Editing a minibinder against a RelE/ParE family toxin

On a strand of the target sat a lysine with a double role, pairing with acidic side chains of the starting binder while resting against one of its tyrosines. The target was a type II toxin-antitoxin system RelE/ParE family toxin from Euryarchaeota, and the binder was a 90-residue minibinder whose strands faced a mix of lysines, arginines and hydrophobic side chains. Every structure here, and every verdict on whether an edit strengthened, weakened or preserved binding, was computed rather than measured.

Target sequence: MTYRVKIHKQVVKALQSLPKAHYRRFLEFRDILEYEPVPREKFDVIKLEGTGDLDLYRARLGDYRVIYSVNWKDKVIKILKLKPRGRAYK

Starting binder sequence: HSRRLEFARFFKVKPEEMFRKAGELERKARELARELGVTILDFDPLIDEEEEIPWVYIDFDPEDFEGKSEEEVQSIVKQVFDLIERILKQ

Predicted starting complex, target first:
């Protein structure tokens, strides 16, 4: 059973500025999501919110966080946001 | 050791309304959090044009929640998201 992974255009744009090692880790994550929508141990995934067939998750990819949704009915995963570390405000 | 205080909520508003109000939402959410004695580390209104259900992601500083009961945590989080909902409904 596999999931179709779509990447939001803003994430595609953000990926273009990632260092090569971070980009490779993102591709590994994307490939894993096709077979394992909630890879908790590998990427420290937590569930943020859910409604009906749609759940939101946050994964950690080293210095970056990825926010993504899983549509369990349609078997579609959308990678919605790639967030670098931005904790300078405290 | 440290709590993870990351939350998200869906809002039944049009994506353009979320986008238009994003700055006000962030400013007022950060102000309310400060009044409640906690810090927002990351505030991100997220819009998926295909789903047409925008949502807001908030990451709180877990250090500011040390010693608080689960009930106190849920009350603070609820107050912040209720403010967001009120602003979106104006």
């Amino acid at each position: 059973m596999t999931y179709r992974v779509k990447i939001h255009k803003q994430v595609v744009k953000a990926l273009q500025s990632l260092p090569k090692a971070h980009y490779r880790r993102f591709l590994e994550f994307r490939d894993i999501l096709e077979y394992e929508p909630v890879p908790r141990e590998k990427f420290d995934v937590i569930k943020l919110e859910g409604t009906g067939d749609l759940d939101l998750y946050r994964a950690r990819l080293g210095d970056y966080r990825v926010i993504y949704s899983v549509n369990w009915k349609d078997k579609v995963i959308k990678i919605l946001k790639l967030k670098p570390r931005g904790r300078a405000y405290k | 050791h440290s709590r993870r205080l990351e939350f998200a909520r869906f809002f039944k508003v049009k994506p353009e309304e979320m986008f238009r109000k994003a700055g006000e939402l962030e400013r007022k959410a950060r102000e309310l959090a400060r009044e409640l004695g906690v810090t927002i580390l990351d505030f991100d209104p997220l819009i998926d044009e295909e789903e047409e259900i925008p949502w807001v992601y908030i990451d709180f500083d877990p250090e500011d929640f040390e010693g608080k009961s689960e009930e106190e945590v849920q009350s603070i989080v609820k107050q912040v998201f209720d403010l967001i909902e009120r602003i979106l409904k104006q």

Each candidate was made from the running best, initially the starting binder. The first carried E6L and D48A, and its predicted affinity fell sharply. On the binder's first strand, Glu6 had formed salt bridges with target Arg58 and Arg60, while the binder's loop residue Asp48 had paired with target Lys78. Neither leucine nor alanine can make such pairs, a plausible reason why the complex could no longer be modelled reliably. Both edits were dropped.

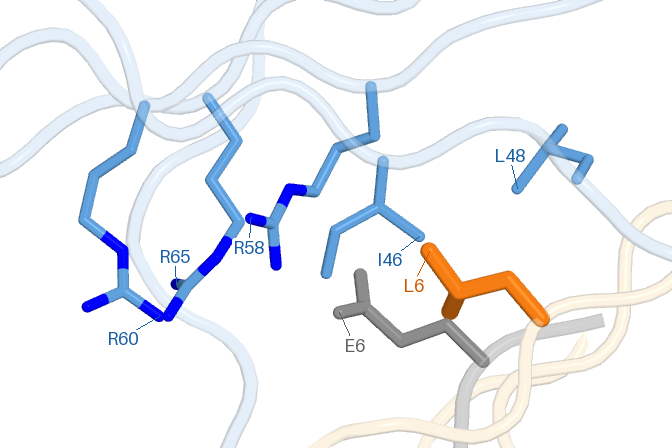
E6L near target Ile46, Arg58 and Arg60, with the old side chain gray, the new one orange and the target's residues blue. Only one of the repeated predictions is pictured each time, with dashes for its possible hydrogen bonds; the text follows the consensus of the predictions, so the two can differ.

Per the model, D42Y with E51Q probably lowered affinity. Asp42, on the binder's second strand, had bridged to target Arg65 and Lys83, whereas tyrosine only leaned on Lys83. In a binder loop, Gln51 touched target Leu54 where Glu51 had paired with target Lys78. The new packing apparently did not repay the lost charge pairs, and the starting design stayed.

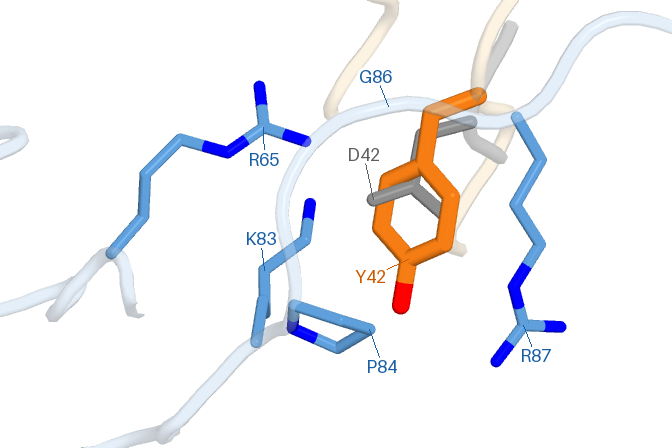
D42Y beside target Arg65, Lys83 and Arg87.

The candidate with E6T and D44Y showed a large decrease in predicted affinity. It removed the binder's Glu6 salt bridges along with those from its second-strand Asp44 to target Lys81 and Lys83. No dependable bound structure emerged, and the loss could not be divided between the edits. Neither was kept.

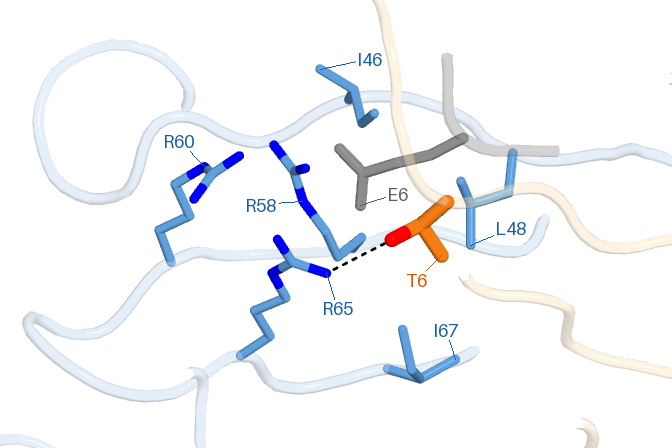
E6T near target Ile46, Arg58, Arg60 and Arg65.

Next the binder was modified through A8Y and D48Q, and its computed affinity dropped steeply. Ala8, on the binder's first strand, had sat against target Leu48, where a tyrosine ring may not fit. Glutamine at binder position 48 also lacked the charge that had attracted target Lys78. Both explanations remained guesses, since the binder's placement was uncertain, and the candidate was set aside.

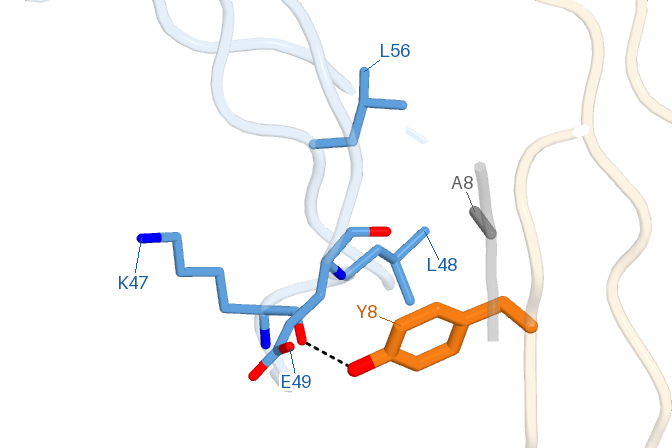
A8Y near target Leu48, Glu49 and Leu56.

According to the model, R4D with D44T probably boosted affinity. The binder's loop residue Arg4 had paired with target Asp44, but lay close to the like charges of target Arg58 and Arg60. Aspartate reversed this arrangement, bridging to those arginines at the price of sitting near the target's aspartate. The binder's new Thr44 still touched target Lys81, though without the old salt bridges. Elsewhere, binder Asp42 lost its pairing with target Arg65, and binder Glu6 and Trp55 lost some packing. Turning repulsion into attraction at the arginines was a reasonable explanation, although neither edit was tested alone. This candidate became the running best.

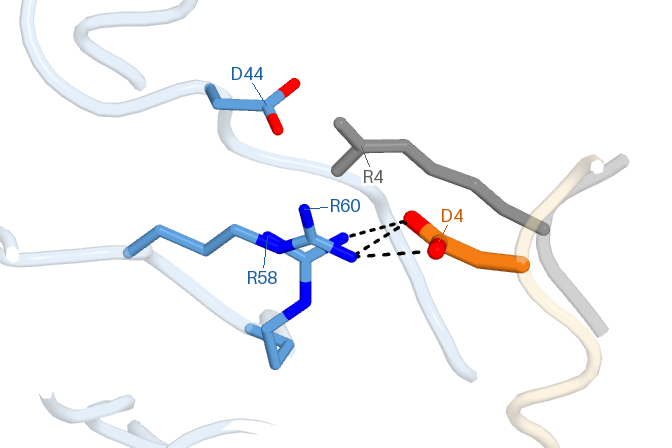
R4D among target Asp44, Arg58 and Arg60.

With F7W and D42I, predicted affinity was far below that of the new running best. Phe7, on the binder's first strand, had made no lasting contact with the target, while binder Asp42 had paired with target Lys83. Isoleucine removed that charge, and tryptophan may have disturbed the binder's own packing, but there was no trustworthy complex to show either effect. The edits were discarded.

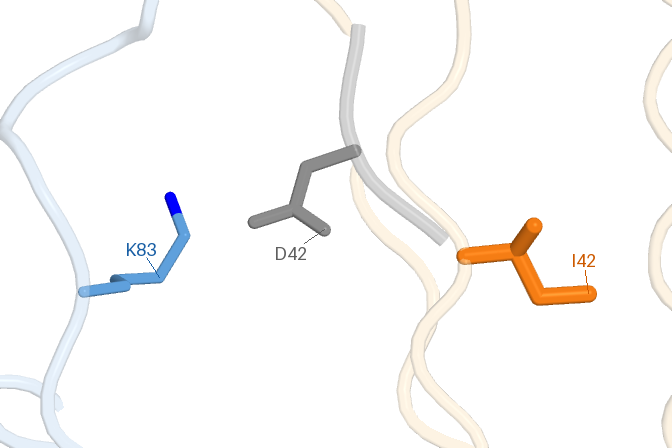
D42I near target Lys83, overlaid on the earlier design's pose.

The edits F10Q and Y57D came next, and modelled affinity fell. On the binder's first strand, Phe10 had lain against target Glu49 and Thr51, whereas Gln10 made only a backbone hydrogen bond to Glu49. On its third strand, Asp57 gained a salt bridge to target Lys83 but gave up the tyrosine's contact with target Leu48 and Ile67. Binder Glu6 also lost hold of target Arg58 and touched Leu48 instead. The rejected candidate suggested that an added charge pair need not make up for lost aromatic packing.

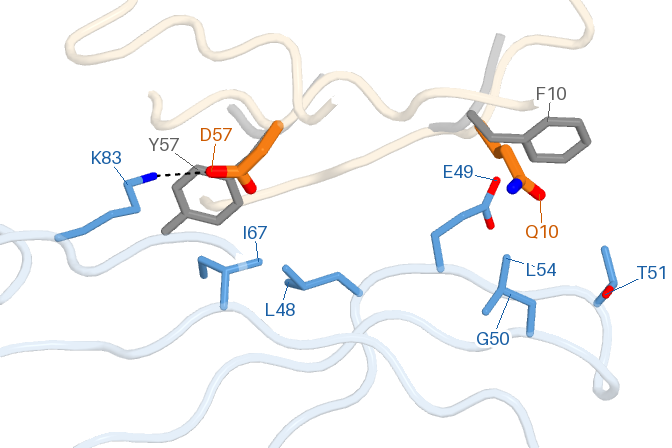
Y57D and F10Q with target Leu48, Glu49, Thr51, Ile67 and Lys83.

The model indicated that D4E with D42E probably lowered affinity a great deal. Each edit kept the charge and lengthened the side chain by one methylene group. Binder Glu4 still bridged to target Arg58 and Arg60, and binder Glu42 reached target Lys81 as well as Lys83. The contacts did not explain the loss, a reminder that conservative edits need testing too. Both aspartates stayed.

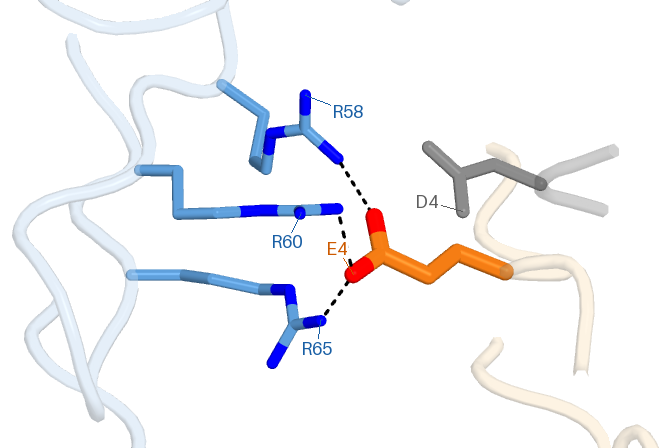
D4E facing target Arg58, Arg60 and Arg65.

For the candidate carrying E6W and A8K, computed affinity decreased greatly. In the running best, binder Glu6 paired with target Arg58 and Arg65, which tryptophan could not do. Lysine put a long, positive side chain where binder Ala8 had met target Leu48. Both changes seemed ill suited to their neighbours, though the model settled on no clear binding arrangement. Neither went forward.

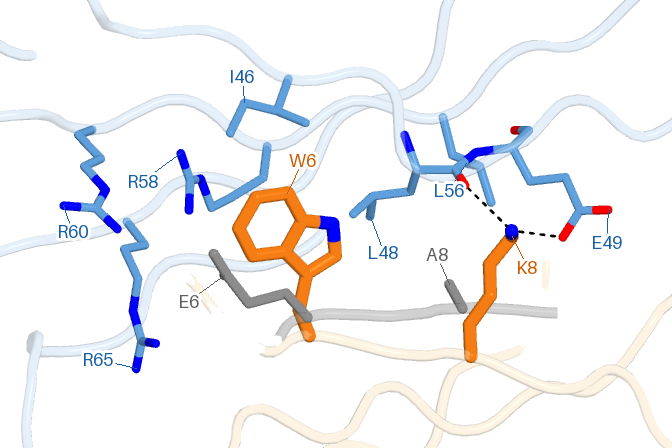
E6W and A8K near target Leu48, Arg58 and Arg65.

When the binder was altered through A8R and L46V, its expected affinity plunged, and the pair was rejected. Valine shortened the binder's second-strand Leu46, which had rested on target Lys81, and arginine replaced the small side chain facing target Leu48. The complex was again unreliable. Every larger residue tried at binder position 8 had accompanied a large loss, hinting at limited room, although each came with a second edit.

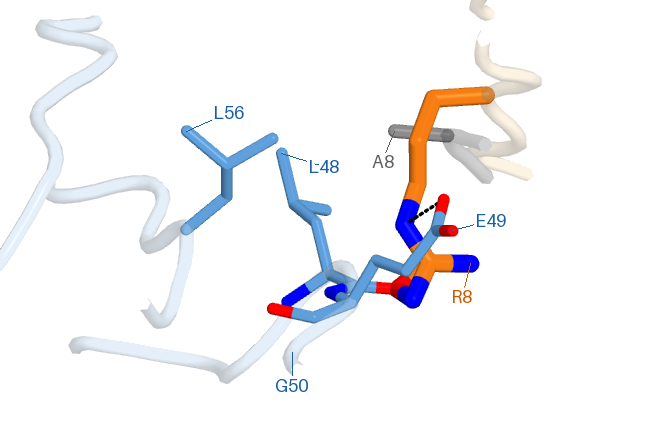
A8R beside target Leu48, Glu49 and Leu56.

By the model's estimate, R9P with F10L probably reduced affinity. On the binder's first strand, Arg9 had only grazed target Glu49, and proline made no stable contact. Binder Leu10 still met target Glu49 but no longer reached Thr51. Leucine offers less surface than phenylalanine, and proline lacks the backbone hydrogen-bond donor that helps strands pair, so either could have contributed. The running best was unchanged.

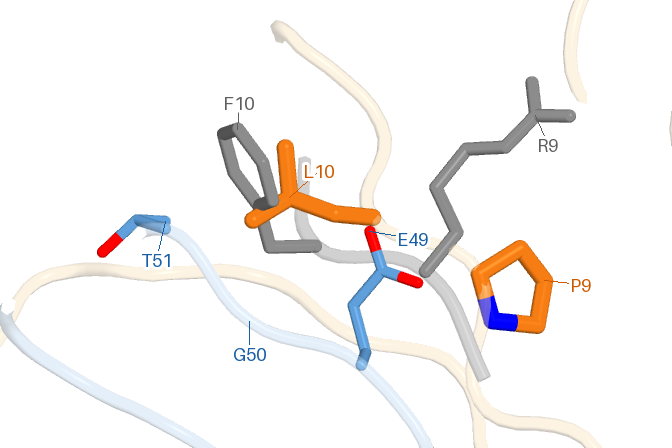
F10L and R9P alongside target Glu49, Gly50 and Thr51.

A candidate with R9Y and Y57L had much lower predicted affinity than the running best and was not kept. Binder Tyr57 had spanned target Leu48, Ile67 and Lys83, while binder Arg9 had contributed little contact. As with Y57D, losing the broad ring may have been costly, but without a credible bound structure an effect of binder Tyr9 could not be excluded.

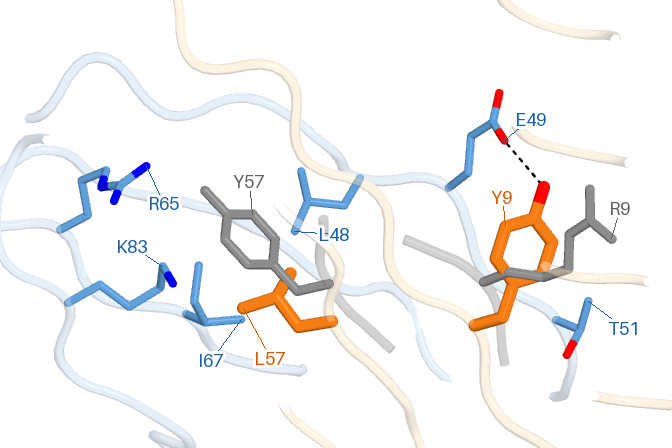
Y57L and R9Y near target Leu48, Glu49, Ile67 and Lys83.

The binder was then changed through I47K and E51I, and its modelled affinity held roughly steady. Both positions lay in binder loops. Lys47 brushed target His8 just as isoleucine had, and Ile51 exchanged the glutamate's contact with target Leu54 for a faint one with target Lys78. These side chains seemed to carry little of the interface, and the running best was retained.

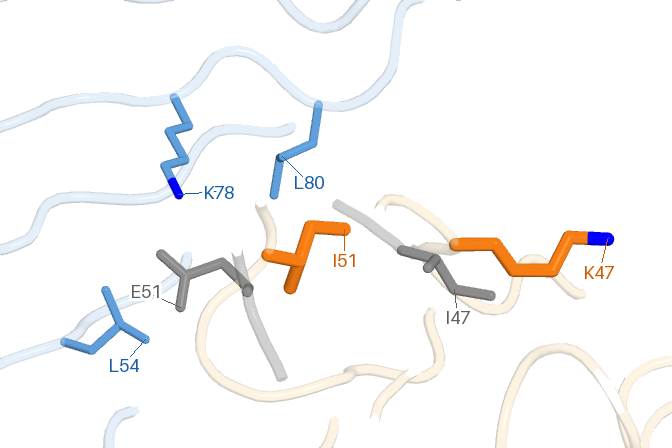
E51I and I47K with target Leu54, Lys78 and Leu80.

Per the model, S2P with V73I probably raised affinity. Neither binder position, 2 in a loop or 73 in the second helix, was in sustained contact with the target before or after, so the contacts offered no explanation. Proline can stiffen a loop and isoleucine can fill space within a fold, but those were only possibilities. Both edits joined the running best.

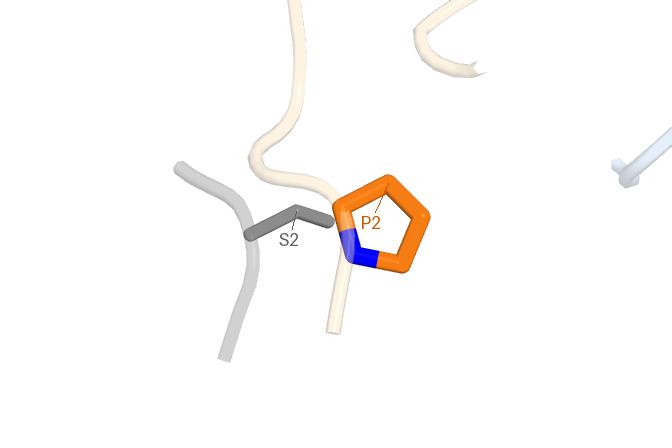
S2P on the binder, with no target residue near enough to draw.

Combining F10L and D42I left computed affinity far below that of the running best. Binder Phe10 had covered target Glu49, Gly50 and Thr51, and binder Asp42 had by then been pairing with target Lys81 and Lys83. The candidate could not be placed on the target with any certainty and was dropped. Each edit had already appeared in a losing pair, which supported, without proving, a need for the ring and the charge.

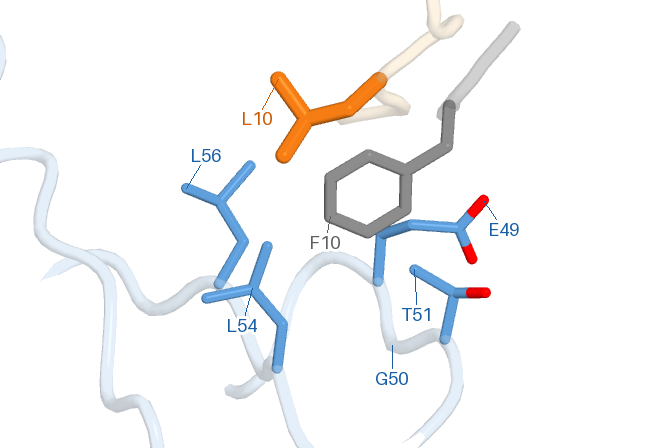
F10L near target Glu49, Gly50 and Thr51, overlaid on the earlier design's pose.

The binder was modified through I53Y and P54V, and its predicted affinity rose. In a binder loop, Ile53 had scarcely reached target Thr51 and Leu54, whereas tyrosine settled against Leu54. Binder Val54, on the third strand, made no persistent target contact, like the proline before it. Binder Trp55 gained target Glu49 and Asp55 while leaving Leu80, binder Leu41 gained target Arg87, and binder Phe10 stopped packing against target Glu49. The larger ring, valine's preference for strands, or both may have helped, and the edits were kept.

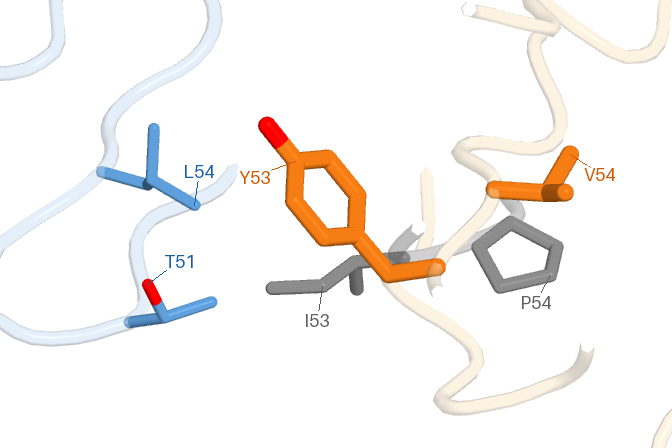
I53Y and P54V near target Thr51 and Leu54.

That candidate was the best overall. It carried S2P, R4D, D44T, I53Y, P54V and V73I, and was predicted to bind far better than the starting design, with a confidently modelled interface.

Final binder sequence: HPRDLEFARFFKVKPEEMFRKAGELERKARELARELGVTILDFTPLIDEEEEYVWVYIDFDPEDFEGKSEEEIQSIVKQVFDLIERILKQ

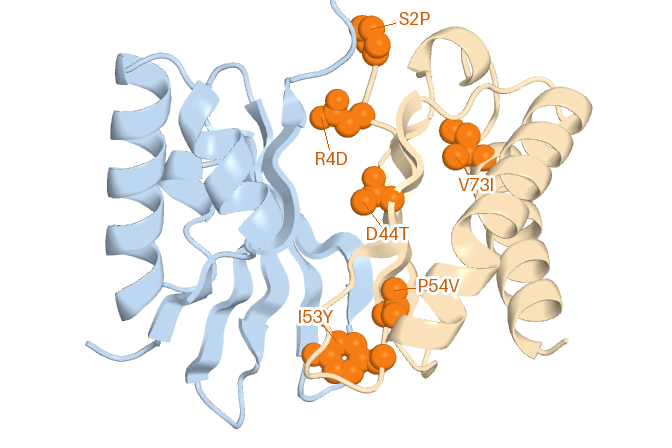
The final complex, with the target pale blue, the binder pale orange and the side chains that differ from the start as orange spheres.

The predictions favored a binder that met this target's basic residues with acids. In the final model, binder Asp4 and Glu6 served the cluster of target Arg58, Arg60 and Arg65, binder Asp42 paired with target Lys81 and Lys83, and binder Asp48 paired with target Lys78. The binder's Asp59, Asp61 and Glu63 made further salt bridges but were never varied. An acid was not needed everywhere, since binder Thr44 hydrogen-bonded to target Lys81 and binder position 51 tolerated isoleucine.

Between the charges, the predictions favored broad aromatic side chains: binder Phe10 against target Thr51 and Leu54, binder Tyr53 against the same leucine, and binder Tyr57 across target Leu48 and Ile67, with the binder's unedited Trp55 on the target stretch from Glu49 to Leu56. They also favored keeping the binder's small Ala8 beside target Leu48, and its Leu46 against target Leu56, Leu80 and Lys81.

Because edits always came in pairs, advice on any one position remained an inference. Within that limit, the predictions argued against a positive charge at binder position 4, removing the acids at 6, 42 or 48, lengthening the aspartates at 4 and 42 together, adding bulk at 8, and giving up the rings at 10 and 57.